Biochemist: The target is a Nif11 domain/cupin domain protein from Peptoniphilaceae.

Target sequence: MDKLYNIFKNIRFSSEDEIEEKIYEDDGIKVIRTMSLDQVTGFYDQDELEIVFLLKGKAQIEYEDGRRLDLGEGDSLVIRPHEIHRVSWQEEAVWLCIFRK

Starting minibinder: GAFSGLSFKEVRRLLRKAQREAFDMDLEEGYEEFEKLFEKILKENKNLSDEEIEELFKISNSFEKQIEKEAERRAKKKKKKSQ

Predicted starting complex, target first:
Amino acid sequence: MDKLYNIFKNIRFSSEDEIEEKIYEDDGIKVIRTMSLDQVTGFYDQDELEIVFLLKGKAQIEYEDGRRLDLGEGDSLVIRPHEIHRVSWQEEAVWLCIFRK
Amino acid sequence: GAFSGLSFKEVRRLLRKAQREAFDMDLEEGYEEFEKLFEKILKENKNLSDEEIEELFKISNSFEKQIEKEAERRAKKKKKKSQ
């Protein structure tokens, strides 16, 4: 794995699934780039704390109680363990996702 | 019909809307509504290429996997509440 990674290079999309690339992982932390054409995700219930950044595109995070957060480029948020959420819509999104195990 | 002149992008938007709505209802009912829409689009729309139709089947397959995962999540949540 190369030392240098550019999160804006080699962006690609699939109509089927979001495309995930692992940038780094060890026992404590996982960092991935997610590239999403327009997918609607199911609801996640995850053990990890997640710090997510939307670096390109537009998206909406929906929580289980119906709250919706609209994200634009440069927005970030913290998703707490077991904070149930989904991506209810998105447009050619490039995400940086950091998980604390 | 209503779907005969839609582009691939417009068809994809309709399917994503149906996907989003399915997670807000009974999952079996939501999946059935998605499949009805999918079948009607394939029957009525003659503008889609073979490659585009293949991509739509991939979207349907991906959605089926998401439905299975959501069903599992709801089952675990229901079990926790009943305890």

Structural biologist: All structures and binding changes here are computed predictions, unconfirmed by measurement.

Biochemist: On the binder's first helix, Arg12 rests against target Leu37 and forms a salt bridge with target Asp38. On its third, Lys77 pairs with target Glu64. Is Arg12→Glu + Lys77→Leu a gain-of-affinity change?

Structural biologist: No, predicted affinity falls sharply, and no reliable bound arrangement emerges. Glutamate probably repels Asp38, but both salt bridges are removed together, so neither swap takes the blame alone.

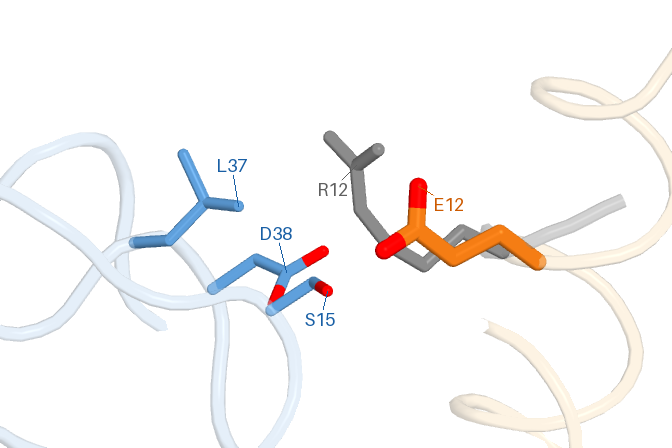
Arg12→Glu near target Leu37 and Asp38, with the old side chain gray, the new one orange and target residues blue. Here and below, any dashes link polar atoms that lie close in one sampled model; the discussion ignores those that don't recur across predictions.

Biochemist: Binder Arg16, one turn along from Arg12, also pairs with target Asp38, touches Gln39 and hydrogen-bonds to the Ser15 backbone. What is the net effect of Arg16→Lys?

Structural biologist: A large predicted loss in binding. Lysine keeps the salt bridge but loses the other two partners, and binder Ile59 leaves target Ser15. Charge alone seems insufficient; arginine's broad guanidinium group can reach several partners at once.

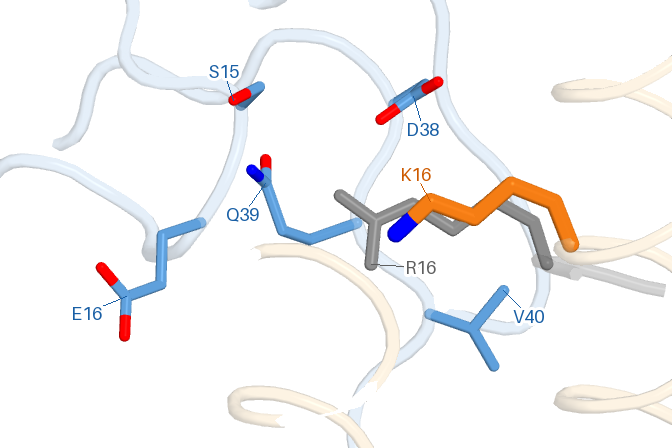
Arg16→Lys near target Ser15, Asp38 and Gln39.

Biochemist: In the third helix, Gln66 hydrogen-bonds to the backbone of target Val40, while Lys77 pairs with target Glu64. Is complex formation favoured or disfavoured by Gln66→Lys + Lys77→Arg?

Structural biologist: Neither, as modelled. Both new residues preserve those interactions, which may explain the tie, and binder Glu70 gains contact with target Phe43. The starting sequence remains the working design.

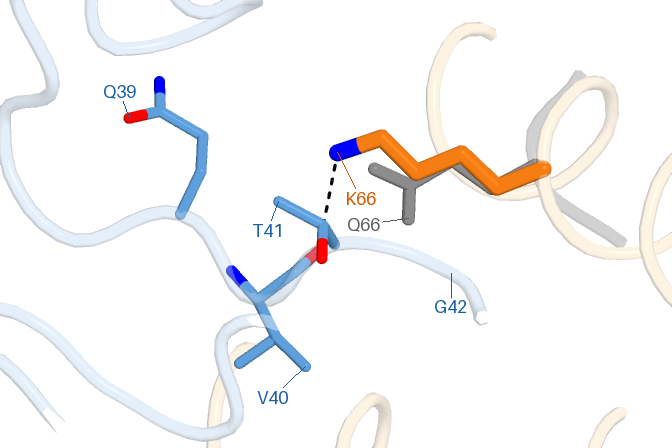
Gln66→Lys near target Val40 and Thr41.

Biochemist: First-helix Gln19 only grazes target Val40, and third-helix Asn61 has no lasting target contact. Would Gln19→Lys + Asn61→Ser tighten or loosen the grip?

Structural biologist: It is expected to loosen it greatly. The binder can no longer be placed with confidence, a result those sparse contacts don't explain.

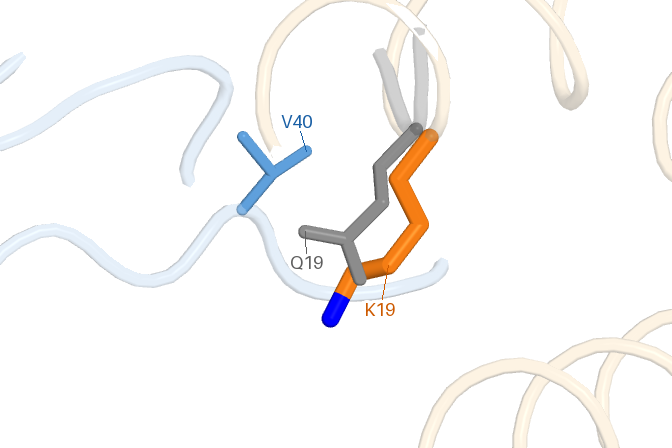
Gln19→Lys near target Val40, overlaid on the earlier design's pose.

Biochemist: First-helix Arg20 lies against target Val40 and Ser88, with backbone hydrogen bonds involving target Arg86 and Ser88. Is Arg20→Lys a gain-of-affinity swap?

Structural biologist: No, predicted affinity is about the same, so it isn't kept. Lysine retains the packing and the Arg86 bond, perhaps enough here, though it loses the Ser88 bond and sits near the positive target Arg68 and Arg86.

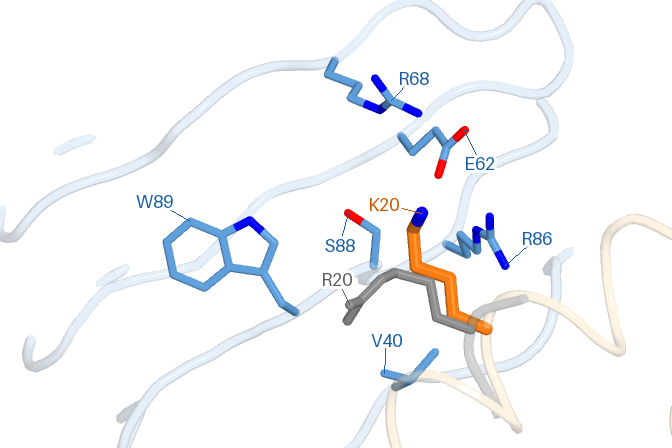
Arg20→Lys near target Val40, Arg68, Arg86 and Ser88.

Biochemist: Binder Arg12 holds target Leu37 and Asp38, and third-helix Lys58 leans on target Glu16. What is the net effect of Arg12→Asn + Lys58→Pro?

Structural biologist: A heavy loss in computed binding, with no dependable pose. Asparagine cannot form the salt bridge, and proline may disrupt the helix; either could be responsible.

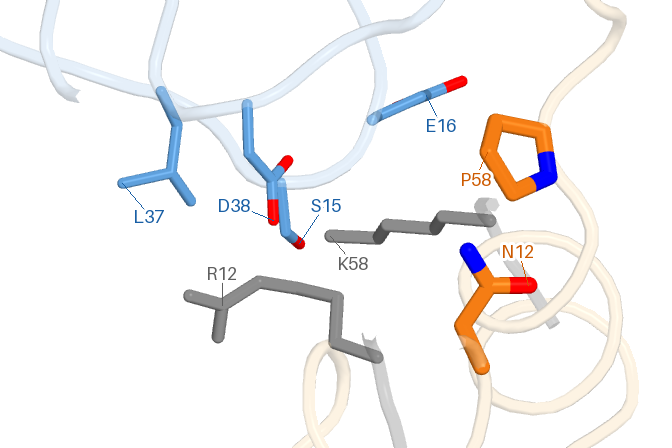
Arg12→Asn + Lys58→Pro near target Glu16, Leu37 and Asp38, overlaid on the earlier pose.

Biochemist: Binder Arg12, Arg20, Ile59 and Lys77 touch target Asp38, Val40, Ser15 and Glu64, respectively. Does Arg12→Trp + Arg20→Asn + Ile59→His + Lys77→Asn favour or disfavour the complex?

Structural biologist: It strongly disfavours it in the prediction, leaving the binder's position uncertain. Removing three positive side chains, two of them paired with target acids, plausibly contributes.

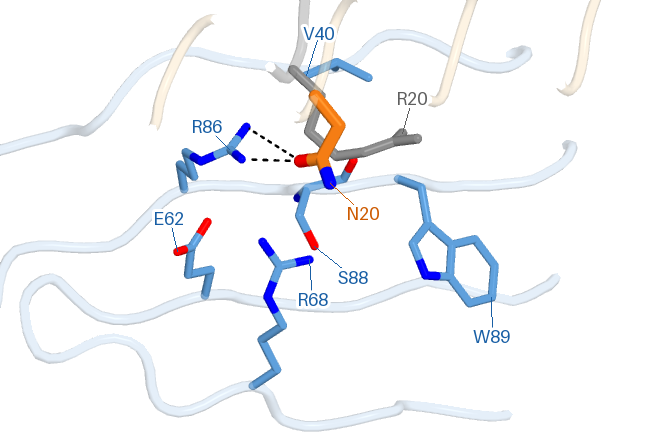
Arg20→Asn near target Val40, Arg86 and Ser88.

Biochemist: First-helix Phe23 lies on target Gly42, third-helix Glu70 brushes target Phe43, and Arg12 and Lys77 make their salt bridges. Would Arg12→Tyr + Phe23→Trp + Glu70→Gln + Lys77→Ile tighten or loosen the grip?

Structural biologist: Loosen it severely, by prediction, with no clear docking arrangement. The lost salt bridges are likely culprits, so this step says little about tryptophan itself.

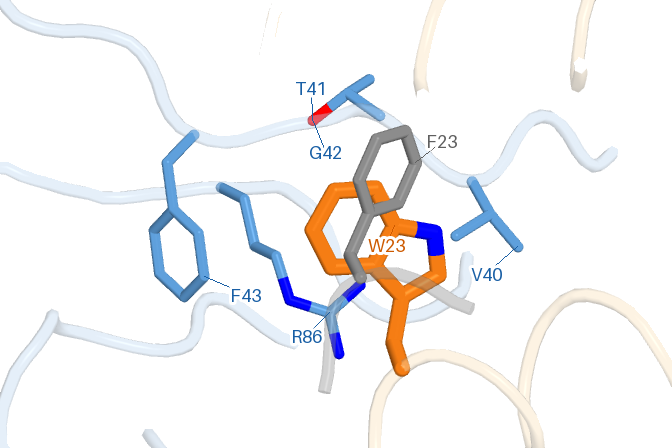
Phe23→Trp near target Val40, Gly42 and Phe43.

Biochemist: First-helix Asp24 pairs with target Arg86 but sits near the negative target Glu62. Is Asp24→Arg a gain-of-affinity swap?

Structural biologist: Yes, predicted affinity improves, and it enters the working design. Arg24 forms a salt bridge with Glu62, and binder Arg16 gains contact with target Val40. Target Arg68 and Arg86 are close, but the new pairing apparently outweighs their repulsion.

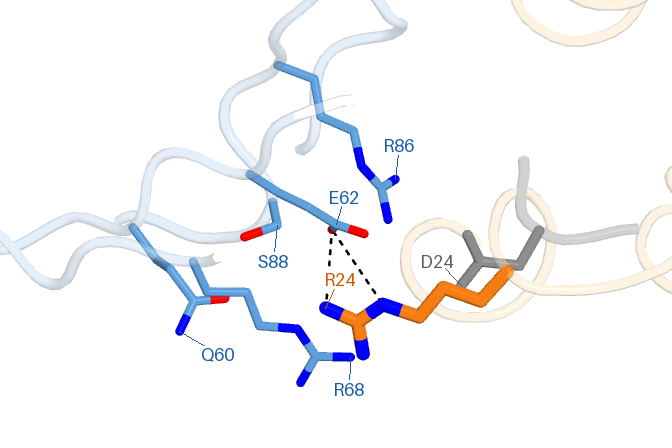
Asp24→Arg near target Glu62, Arg68 and Arg86.

Biochemist: Binder Ser4, in a loop, and Phe34, in the second helix, make no consistent target contact. What is the net effect of Ser4→Ala + Phe34→Tyr?

Structural biologist: A net gain in predicted binding, so both carry forward. Neither new residue engages the target, though binder Phe23 shifts its packing from target Phe43 to Val40. The contacts offer no clear explanation; the effect may be indirect.

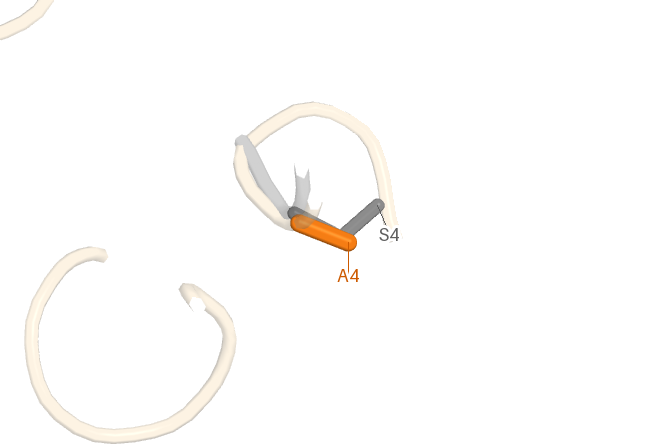
Ser4→Ala, with no target residue close enough to draw.

Biochemist: Along the third helix, Glu55 hydrogen-bonds to target Ser15, Ser62 to target Glu16 and Asp17, and Arg73 meets target Phe43 and Glu64. Arg12 still holds target Asp38. Is the complex favoured or disfavoured by Arg12→Ser + Glu55→Arg + Ser62→Lys + Arg73→Lys?

Structural biologist: Strongly disfavoured, as computed, and no trustworthy pose remains. Losing Arg12 is a plausible cause, but the four effects can't be separated.

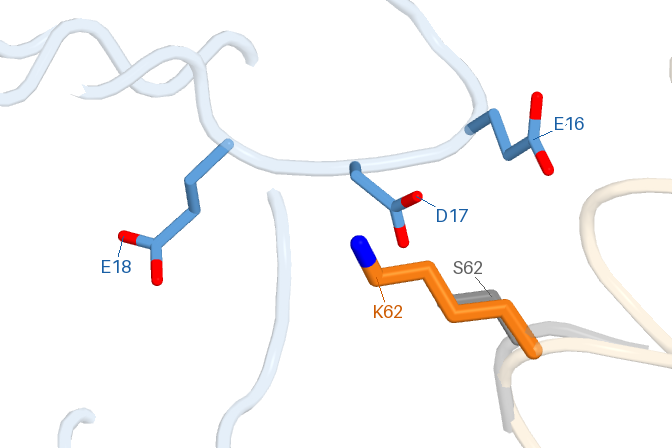
Ser62→Lys near target Glu16 and Asp17, overlaid on the earlier pose.

Biochemist: Binder Arg12 both pairs with target Asp38 and nestles against it and Leu37. Would Arg12→Lys alone tighten or loosen the grip?

Structural biologist: The modelled grip loosens greatly. Lysine keeps the salt bridge but loses the packing against both residues. As at position 16, this suggests that arginine's shape matters along with its charge.

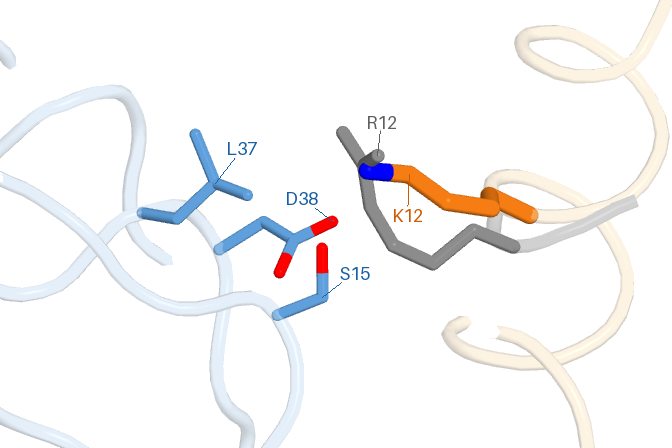
Arg12→Lys near target Leu37 and Asp38.

Biochemist: Binder Arg12 and Arg16 share target Asp38, while Glu55 and Ile59 meet target Ser15. Does Arg12→Glu + Arg16→Tyr + Glu55→Arg + Ile59→Val gain affinity?

Structural biologist: No, predicted affinity drops steeply, and the binder has no settled placement. Asp38 loses both positive partners and would face an acid, which probably contributes.

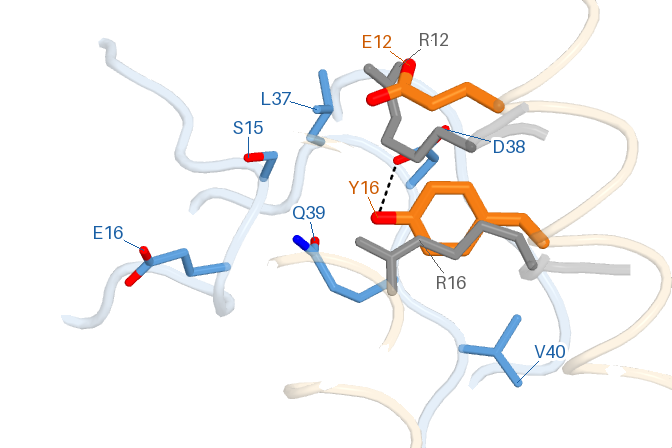
Arg12→Glu + Arg16→Tyr near target Ser15, Leu37 and Asp38.

Biochemist: In the working design, Gln19 rests on target Val40, and Arg12 on target Leu37 and Asp38. What is the net effect of Arg12→Tyr + Gln19→Ala?

Structural biologist: A large computed loss, without a convincing bound structure. Tyrosine lacks the charge to pair with Asp38, and alanine may be too short to reach Val40.

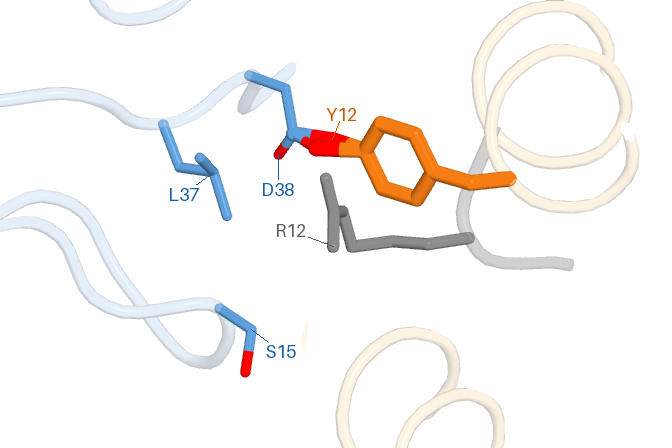
Arg12→Tyr near target Leu37 and Asp38.

Biochemist: Binder Gln66 now sits against target Thr41. Is complex formation favoured or disfavoured by Gln66→Phe?

Structural biologist: Neither, according to the prediction, so glutamine stays. The ring touches target Thr41, Gly42 and Tyr44, but binder Phe23 loses target Val40, and these changes may offset each other.

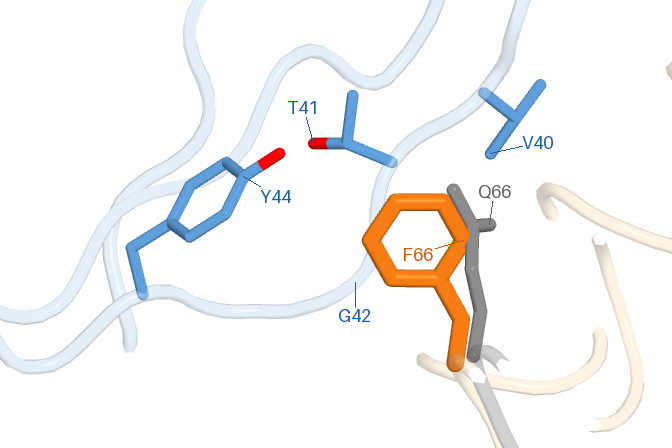
Gln66→Phe near target Thr41, Gly42 and Tyr44.

Biochemist: Binder Arg24 pairs with target Glu62, and Gln66 touches target Thr41. Would Arg24→Glu + Gln66→Ile tighten or loosen the grip?

Structural biologist: Loosen it, in the prediction. Glu24 pairs with target Arg68 and Arg86 but lies near Glu62, and Ile66 only skims the surface. Binder Arg20 and Glu55 also lose hydrogen bonds. This fits a preference for pairing with Glu62, though either swap could matter.

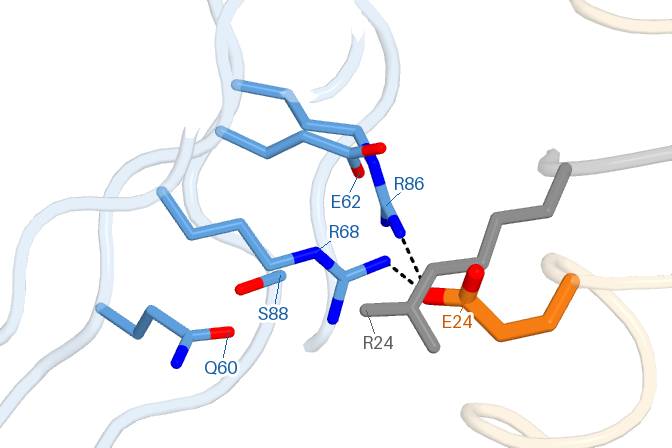
Arg24→Glu near target Glu62, Arg68 and Arg86.

Biochemist: Binder Ile59 touches target Ser15, and Ser62 hydrogen-bonds to target Asp17 and the Glu16 backbone. Is Ile59→Leu + Ser62→Thr a gain-of-affinity change?

Structural biologist: No, it greatly reduces predicted affinity. Leu59 loses steady contact, Thr62 keeps only the Asp17 bond, and binder Arg12 and Arg16 lose their respective holds on target Leu37 and Ser15. Altered branching may fit this target loop poorly and disturb the neighbouring helix.

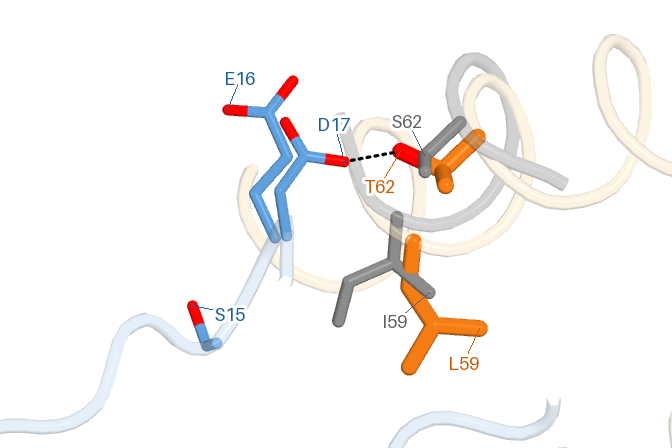
Ile59→Leu + Ser62→Thr near target Ser15, Glu16 and Asp17.

Biochemist: Binder Phe23 contacts target Val40, Gly42 and Arg86, and Ser62 bonds to target Glu16 and Asp17. The binder's loop residue Ala2 and second-helix Lys40 lack stable target contacts. What is the net effect of Ala2→Glu + Phe23→Tyr + Lys40→Glu + Ser62→Lys?

Structural biologist: A net gain in predicted binding, and all four are kept. Tyr23 adds target Phe43 to the ring's contacts, Lys62 forms a salt bridge with Asp17, and binder Arg24 gains a hydrogen bond to target Gln60. Neither glutamate engages the target. Broader packing and the new charge pair could both help, but no swap is isolated.

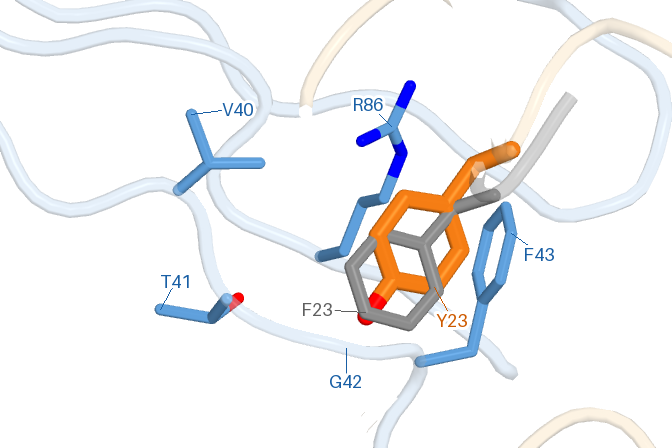
Phe23→Tyr near target Val40, Gly42, Phe43 and Arg86.

Biochemist: Which design is best overall?

Structural biologist: This one, carrying Ala2→Glu + Ser4→Ala + Phe23→Tyr + Asp24→Arg + Phe34→Tyr + Lys40→Glu + Ser62→Lys. It is predicted to bind far better than the start, with a confidently modelled interface.

Final sequence: GEFAGLSFKEVRRLLRKAQREAYRMDLEEGYEEYEKLFEEILKENKNLSDEEIEELFKISNKFEKQIEKEAERRAKKKKKKSQ

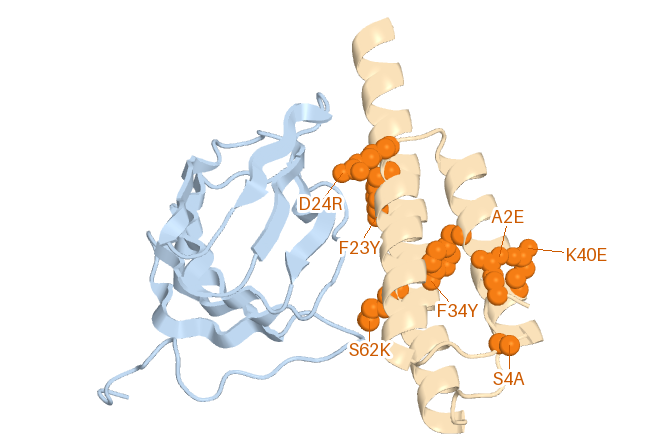
The final complex, with the target pale blue, the binder pale orange and side chains that differ from the start as orange spheres.

Biochemist: What does this target want from a binder?

Structural biologist: The predictions favour arginines at binder positions 12 and 16, pairing with target Asp38 while packing against its loop. Further along that helix, they favour Gln19 and a long arginine or lysine at 20 against target Val40, an aromatic ring at 23 over target Gly42, and arginine at 24 facing target Glu62.

On the third helix, the favoured design sets Glu55 and Ile59 against target Ser15, Lys58 and Lys62 beside target Glu16 and Asp17, and positive side chains at 73 and 77 near target Glu64. Position 66 appears tolerant.

Above all, the predictions argue against replacing Arg12 or Arg16, even with lysine. They also disfavour an acid at 24. Proline at 58, leucine at 59 with threonine at 62, and lysine at 19 with serine at 61 look risky too, although that evidence comes only from combined swaps.